# Designing a minibinder for a Bacteroidota DUF6970 protein

The target is a DUF6970 domain-containing protein from Bacteroidota, possibly just one domain of it.

Target sequence: MKLIIGLLACSLALMSCSDIDPDAPDCIKHSIRGFRSTTACDEGANVKEYLFQNQLVYVFDPGTCGADMTSEVMDEGCETLGYLGGIAGNTIINGDSFSGADYQRTIWKN

Starting binder sequence: SDAEGERVFAALRELVEREDLPERLRPFVREVLAQGGSPRERLRALKRLFAGRSSEDRAEFLRASGPDVRAALA

Modelled complex:
């Protein structure tokens, strides 16, 4: 019991840094594994799910470790809908402002 | 269309019977399945009932749904 509590506390700290929501689409989980090891900043990166244009979309936010970074927006089938931010400060995805998107959950964060 | 409505409602009938469907969603799926009329009328009712739900409920329903239902609501 006491040993299990100590292990759980250590595991929670480690797991909270790298857990991917198991309910996300398989192709999104696969994309996150590549994203976190290549594009994502060491801190402040995340992937969030939104309801947008009556569909679930996934925003891959690399964080702020570089200038003019973009967030890729994918649908449930991992097709790219567009990119937010960058030099232009883009807010338009699939013809509409992404300001209308409703946040649902964080799929992953570091 | 009537063909789209028939595919969507066949998918919803399967969905309501799935053991892994979140229990919060069953009443909503049953309410949709209870809608009468032609397949097109029933599809319009689905869209209306879906649009009346909170963002959280709509997202959860889409996550549980298959491609025919998701395409109809997009």
């Amino acid at each position: 019991m006491k040993l299990i509590i100590g292990l759980l506390a250590c595991s929670l700290a480690l797991m909270s840094c790298s857990d991917i929501d198991p309910d996300a689409p398989d192709c999104i989980k696969h994309s996150i594994r590549g994203f976190r090891s290549t594009t994502a900043c060491d801190e402040g990166a995340n992937v969030k799910e939104y309801l947008f244009q009556n569909q679930l979309v996934y925003v891959f936010d690399p964080g702020t470790c570089g200038a003019d970074m973009t967030s890729e927006v994918m649908d449930e089938g991992c097709e790219t809908l567009g990119y937010l931010g960058g030099i232009a400060g883009n807010t338009i995805i699939n013809g509409d402002s992404f300001s209308g998107a409703d946040y649902q959950r964080t799929i992953w964060k570091n | 269309s009537d063909a789209e409505g028939e595919r969507v409602f066949a998918a919803l009938r399967e969905l309501v019977e799935r053991e892994d469907l979140p229990e919060r969603l069953r009443p909503f799926v049953r309410e949709v399945l209870a809608q009468g009329g032609s397949p097109r009328e029933r599809l319009r009712a689905l869209k209306r009932l879906f649009a009346g739900r909170s963002s959280e409920d709509r997202a959860e329903f889409l996550r549980a749904s298959g491609p025919d239902v998701r395409a109809a609501l997009a």

The structures and binding outcomes here are all predictions, with no laboratory measurement behind them.

## The binder's tail and other sites

Q: How does a variant with Arg44Glu, Glu56Ala and Ala74Gln compare with the starting binder, our initial reference?

A: The edits are predicted to be tolerated, with no clear gain, so the reference stays. Ala74, at the binder's tail, only grazes the target's Gln53 and Asn54, whereas the longer, polar Gln74 rests against the target's Gln55 and hydrogen-bonds to it. Position 44 has no lasting target contact, and position 56 skims the target's Gln104 with either side chain.

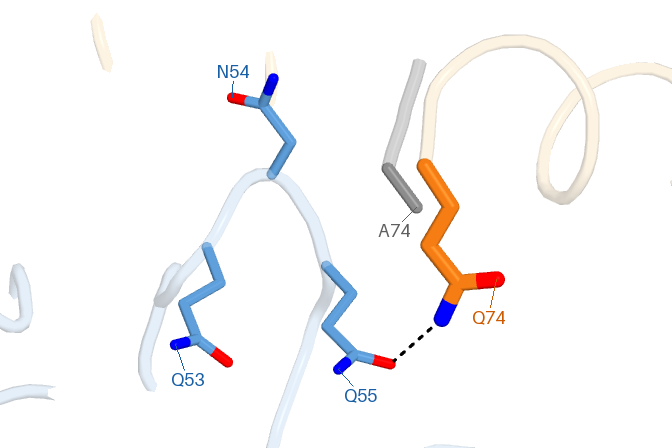
Ala74Gln near the target's Gln53, Asn54 and Gln55, with the old side chain gray, the new one orange and target residues blue. In every panel, a dashed line is a polar contact in that particular model; the description keeps to bonds found in a majority of the models.

Q: What does Ala74Gln do alone?

A: Predicted affinity decreases sharply, and the edit is dropped. The complex can no longer be modelled reliably, so the hydrogen bond to the target's Gln55 cannot be confirmed. The effect of Gln74 apparently depends on its companion edits.

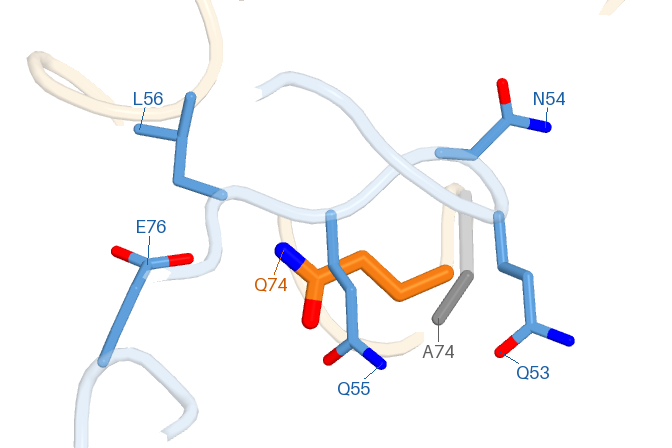
Ala74Gln overlaid on the reference pose, near the target's Gln53, Asn54, Gln55 and Leu56.

## Helices 4 and 5 and the outlying positions

Q: What happens with Arg63Phe, in helix 4?

A: This variant is a far poorer predicted binder, with an uncertain placement, and is discarded. Arg63 forms a salt bridge with the target's Glu49 and lies against its Leu56. Phenylalanine could suit a leucine neighbour but cannot pair with glutamate, which may outweigh any relief from removing a positive charge near the target's Arg105.

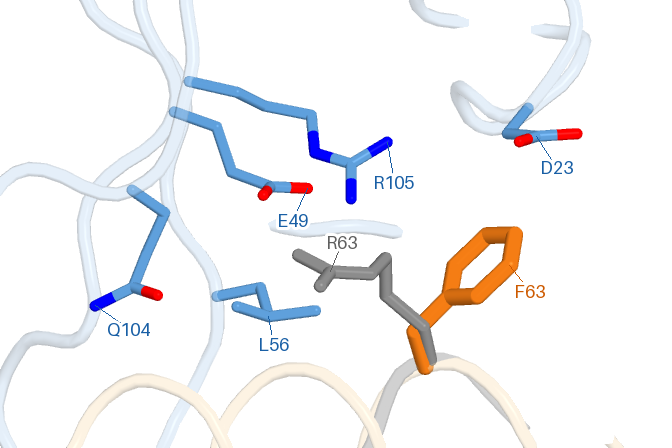
Arg63Phe overlaid on the reference pose, near the target's Glu49, Leu56 and Arg105.

Q: How does Arg70Lys, in helix 5, fare?

A: It underperforms badly in silico, leaving the reference unchanged. Arg70 leans on the target's Glu76 and forms a salt bridge with it. Lysine keeps the charge, yet no dependable binding arrangement emerges, and the contacts do not say why.

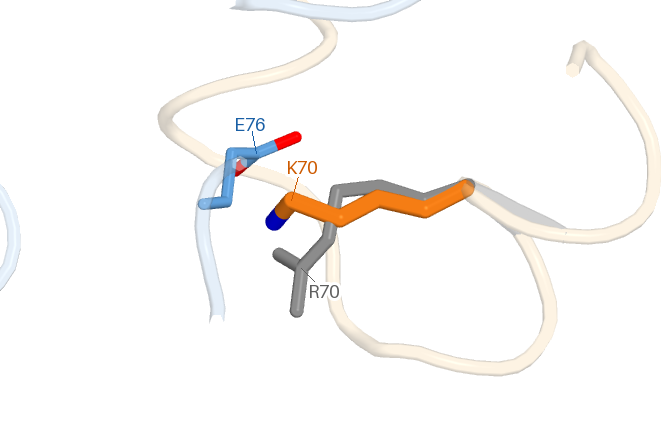
Arg70Lys overlaid on the reference pose, beside the target's Glu76.

Q: And Phe9Met, in helix 1?

A: Predicted affinity is essentially unchanged, and the edit is not kept. Neither residue holds a contact with the target, so this exchange of hydrophobic side chains has little direct bearing on the interface.

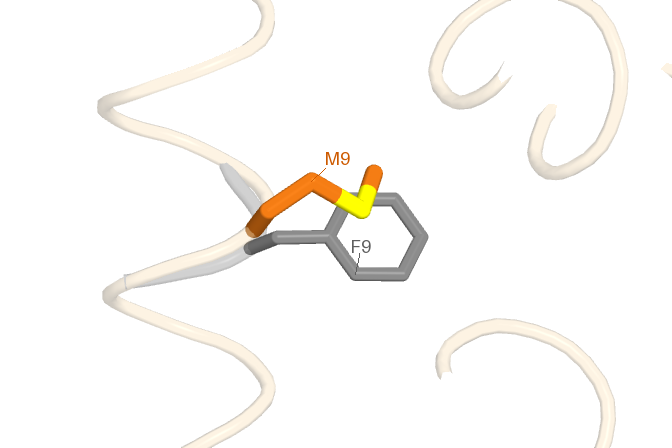
Phe9Met, with no target residue near enough to draw.

Q: What if Arg70Lys comes with Arg30Glu and Arg44Glu?

A: This variant is a far better predicted binder and becomes the reference, carrying all three edits forward. Lys70 preserves the packing and salt bridge with the target's Glu76. Elsewhere, the binder's Ser55 loses its hydrogen bond to the target's Asp102, and its Leu62 parts from the target's Gln55.

Positions 30 and 44, in helices 2 and 3, stay clear of the target before and after, so contacts do not explain the gain. The charge reversals might affect the binder's own fold, but no single edit can take the credit.

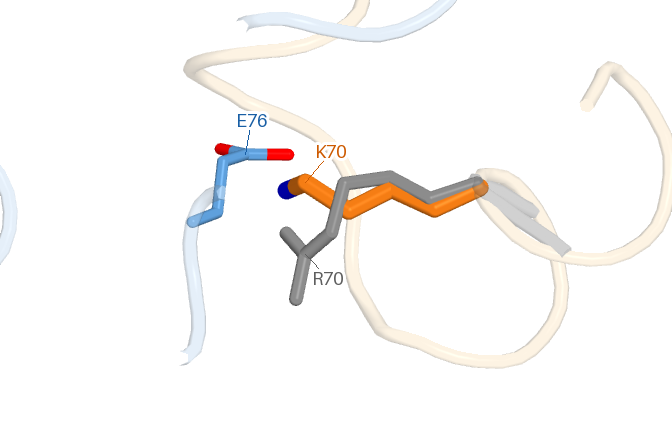
Arg70Lys beside the target's Glu76.

## Helix 4 and its neighbours

Q: What comes of Glu56Gln, Leu62Arg and Ala74Val?

A: The combination is predicted to be severely damaging and is rejected. Glu56 and Ala74 only brush the target, but the binder's Leu62 makes a hydrophobic contact with the target's Leu56. Putting a charge there is a plausible cause, though the edits are not separated and the variant's placement is unreliable.

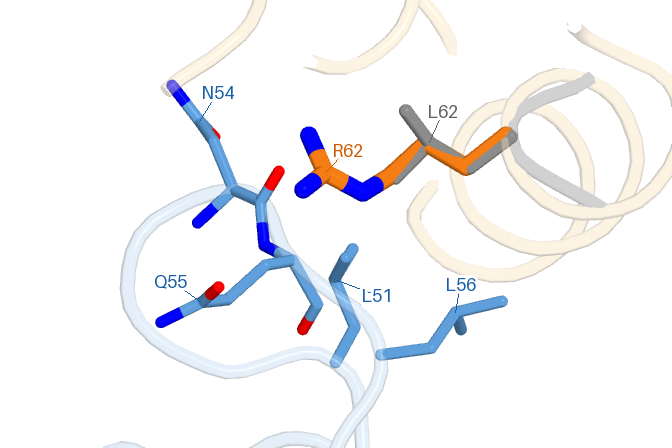
Leu62Arg overlaid on the reference pose, near the target's Leu51, Asn54, Gln55 and Leu56.

Q: How about Phe50Asp, Lys70Arg and Leu73Tyr?

A: Predicted affinity decreases steeply, with no trustworthy model of the complex, so the reference stands. Phe50, in helix 3, rests on the target's Asn54, and the backbone of Leu73, in helix 5, hydrogen-bonds to that same residue. Aspartate removes a broad ring and tyrosine adds bulk, so either might disturb this site. Arginine at 70 could still pair with the target's Glu76.

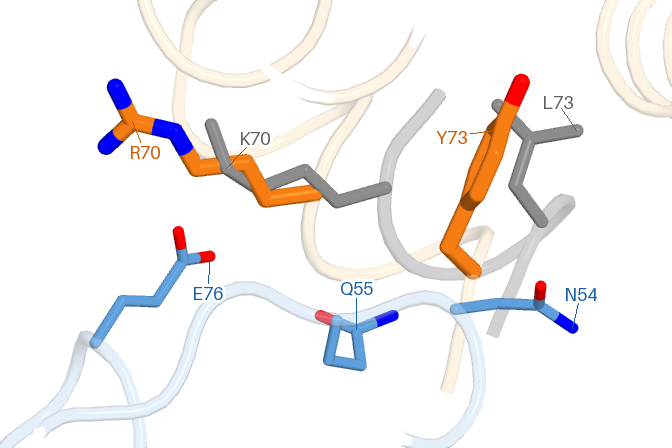
Lys70Arg and Leu73Tyr near the target's Asn54, Gln55 and Glu76.

Q: Where do Phe50Leu, Glu56Thr and Ala59Gln lead?

A: They give a much poorer predicted binder, and none is retained. Leucine offers less surface than Phe50 for the target's Asn54. Ala59 sits against the target's Gln104, where glutamine may not fit, while threonine suits a helix less well than the lightly engaged Glu56. Without a settled placement, these remain possibilities.

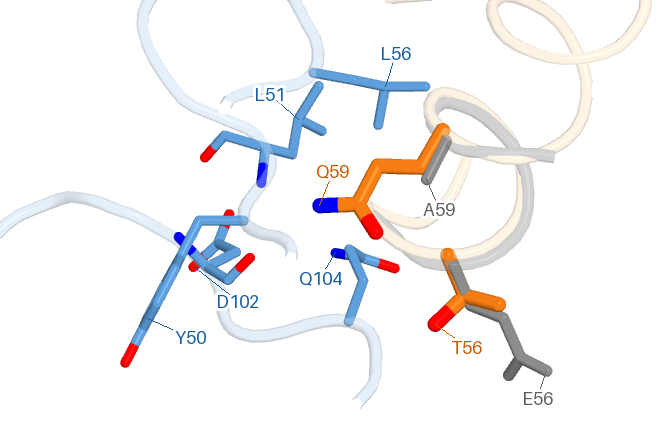
Ala59Gln and Glu56Thr overlaid on the reference pose, near the target's Leu51, Leu56, Asp102 and Gln104.

Q: What is the effect of Ala59Val, Leu62Phe and Leu73Phe?

A: The variant strongly underperforms in silico and is set aside. Each edit enlarges a residue already touching the target: Ala59 at its Gln104, Leu62 at its Leu56, and Leu73, through the backbone, at its Asn54. Crowding could explain why the binder's position becomes uncertain.

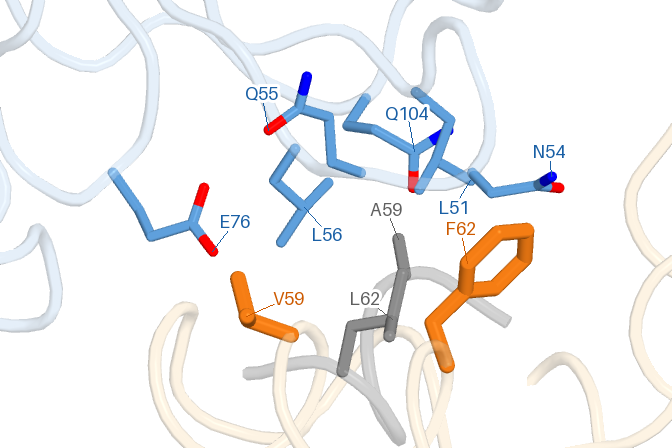
Leu62Phe and Ala59Val near the target's Leu51, Leu56 and Gln104.

Q: What follows from Leu62Ala, Lys70Ile and Leu73Met?

A: A large decrease in predicted affinity follows, and the reference is kept. Alanine may be too short to reach the target's Leu56, and isoleucine cannot form a salt bridge with its Glu76. Methionine could keep the backbone bond to the target's Asn54, but the modelled complex is too doubtful to tell.

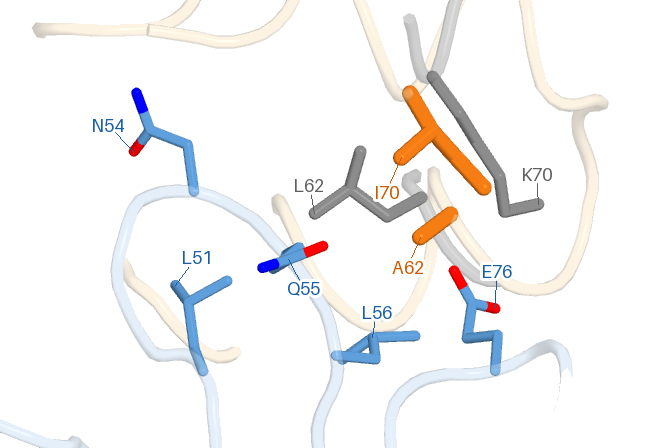
Lys70Ile and Leu62Ala overlaid on the reference pose, near the target's Leu56 and Glu76.

Q: How do Glu56Arg, Arg58Glu and Gly66Arg perform?

A: Together they are predicted to be highly damaging and go no further. Arg58 lies against the target's Leu51, and glutamate would shorten that side chain and reverse its charge. Glu56 has little target contact and Gly66 none that lasts, although losing glycine could strain the loop after helix 4. No reliable complex is available to distinguish these causes.

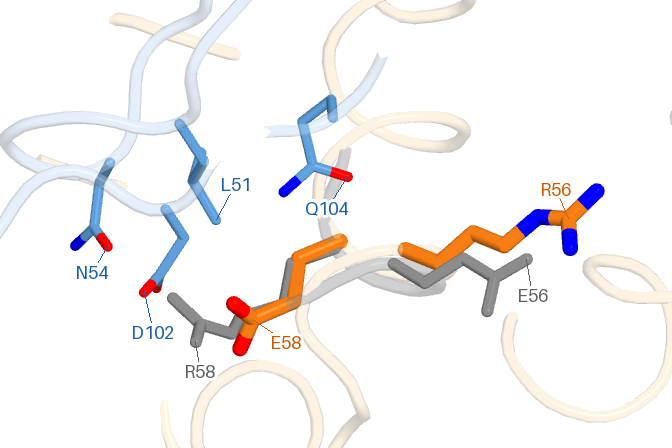
Glu56Arg and Arg58Glu overlaid on the reference pose, near the target's Leu51, Asp102 and Gln104.

Q: What about Ser55Trp, Arg63Lys and Lys70Met?

A: This is a much poorer predicted binder, with no convincing placement, and it is dropped. Tryptophan may crowd the spot where the binder's small Ser55 meets the target's Asp102. Lysine may not reproduce how Arg63 reaches the target's Glu49, Leu56 and Arg105, and methionine removes the charge that pairs with the target's Glu76.

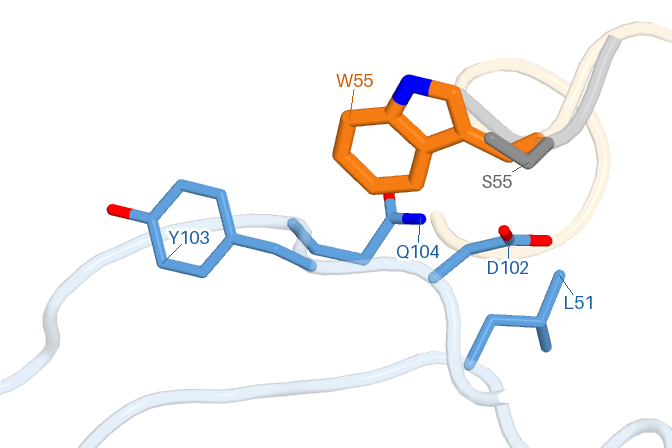
Ser55Trp overlaid on the reference pose, near the target's Leu51, Asp102, Tyr103 and Gln104.

## The face spanning binder positions 58 to 73

Q: What does Arg58Lys do in helix 4?

A: It is predicted to be advantageous, and the variant becomes the reference. Like arginine, lysine lies against the target's Leu51, offering a run of nonpolar carbons with a positive tip. Its slimmer end may fit more comfortably, but the contact itself is unchanged and does not establish a reason.

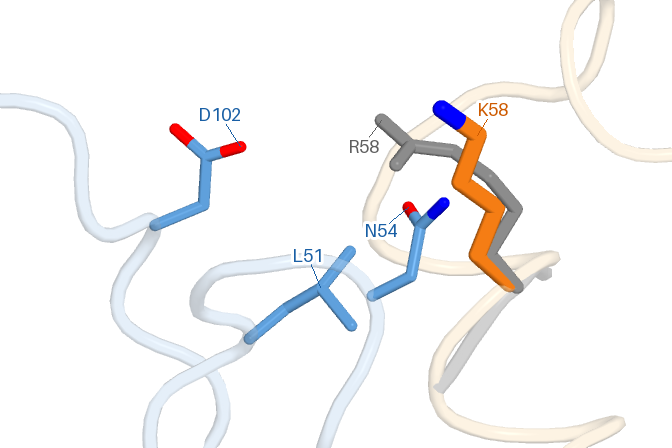
Arg58Lys near the target's Leu51, Asn54 and Asp102.

Q: How does Arg63Tyr compare with this reference?

A: It underperforms by a wide margin in silico, with its placement in doubt, so Arg63 stays. Tyrosine's hydroxyl can donate a hydrogen bond, but it cannot replace the salt bridge to the target's Glu49. As with phenylalanine, the loss of charge or the rigid ring may be responsible.

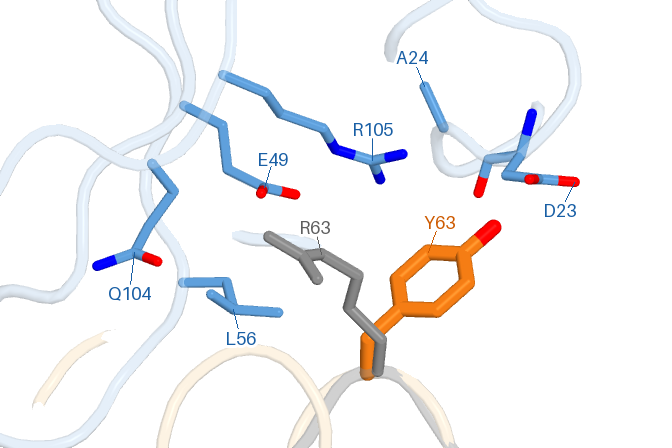
Arg63Tyr overlaid on the reference pose, near the target's Glu49, Leu56 and Arg105.

Q: What results from Lys58Glu, Leu62Phe and Leu73Ala?

A: Predicted affinity decreases greatly, and the edits are discarded. They alter the binder's packing against the target's Leu51 and Leu56 and trim the residue whose backbone bonds to its Asn54. No dependable complex results, as in the earlier variants containing Glu58 or Phe62, but neither edit is tested alone.

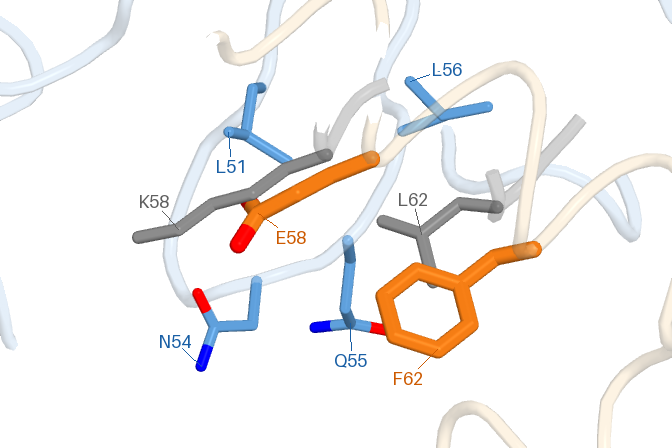
Leu62Phe and Lys58Glu overlaid on the reference pose, near the target's Leu51 and Leu56.

Q: What does Lys70Arg do by itself?

A: It makes a poorer predicted binder, so Lys70 stays. Arginine maintains the packing and salt bridge with the target's Glu76, but the binder's Ala74 loses contact with the target's Gln55, perhaps through a shift of the tail. Lysine is favored here, although the opposite holds in the starting design, so the preference depends on the rest of the binder.

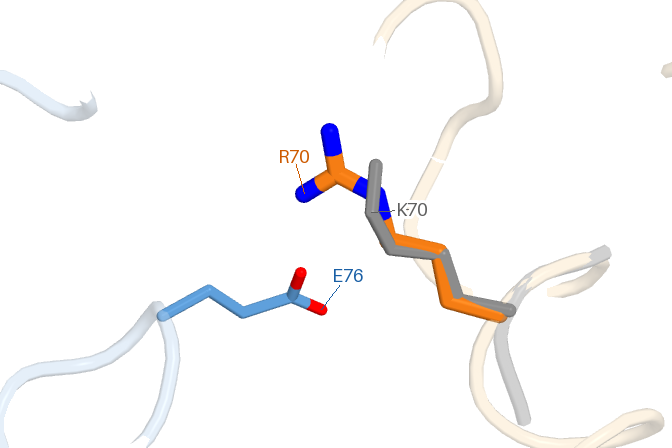
Lys70Arg beside the target's Glu76.

## What the target wants from a binder

The best design overall carries Arg30Glu, Arg44Glu, Arg58Lys and Arg70Lys. It is a far better predicted binder than the start, and its interface is modelled with confidence.

Final binder sequence: SDAEGERVFAALRELVEREDLPERLRPFVEEVLAQGGSPRERLEALKRLFAGRSSEDKAEFLRASGPDVKAALA

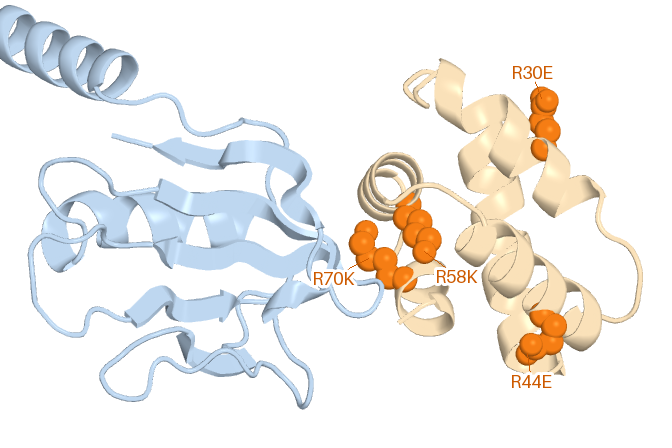
The whole final complex, with the target pale blue, the binder pale orange and side chains that differ from the start as orange spheres.

The predictions favor positive side chains facing the target's glutamates: arginine at binder position 63 for Glu49, and lysine at 70 for Glu76, provided the binder also has Glu30 and Glu44. They also favor the binder's Lys58 against the target's Leu51.

The best model pairs the binder's Leu62 with the target's Leu56, and the binder's Phe50 and Leu73 backbone with the target's Asn54. The binder's small Ser55, Ala59 and Ala74 meet the target's Asp102, Gln104 and Gln55, respectively. Support for these choices is looser, since most are changed only in combination.

The predictions argue against aromatic residues at binder position 63 and against Ala74Gln alone. More tentatively, they discourage glutamate at 58, uncharged residues at 70, extra bulk at 55 or 59, and replacing Phe50, Leu62 or Leu73.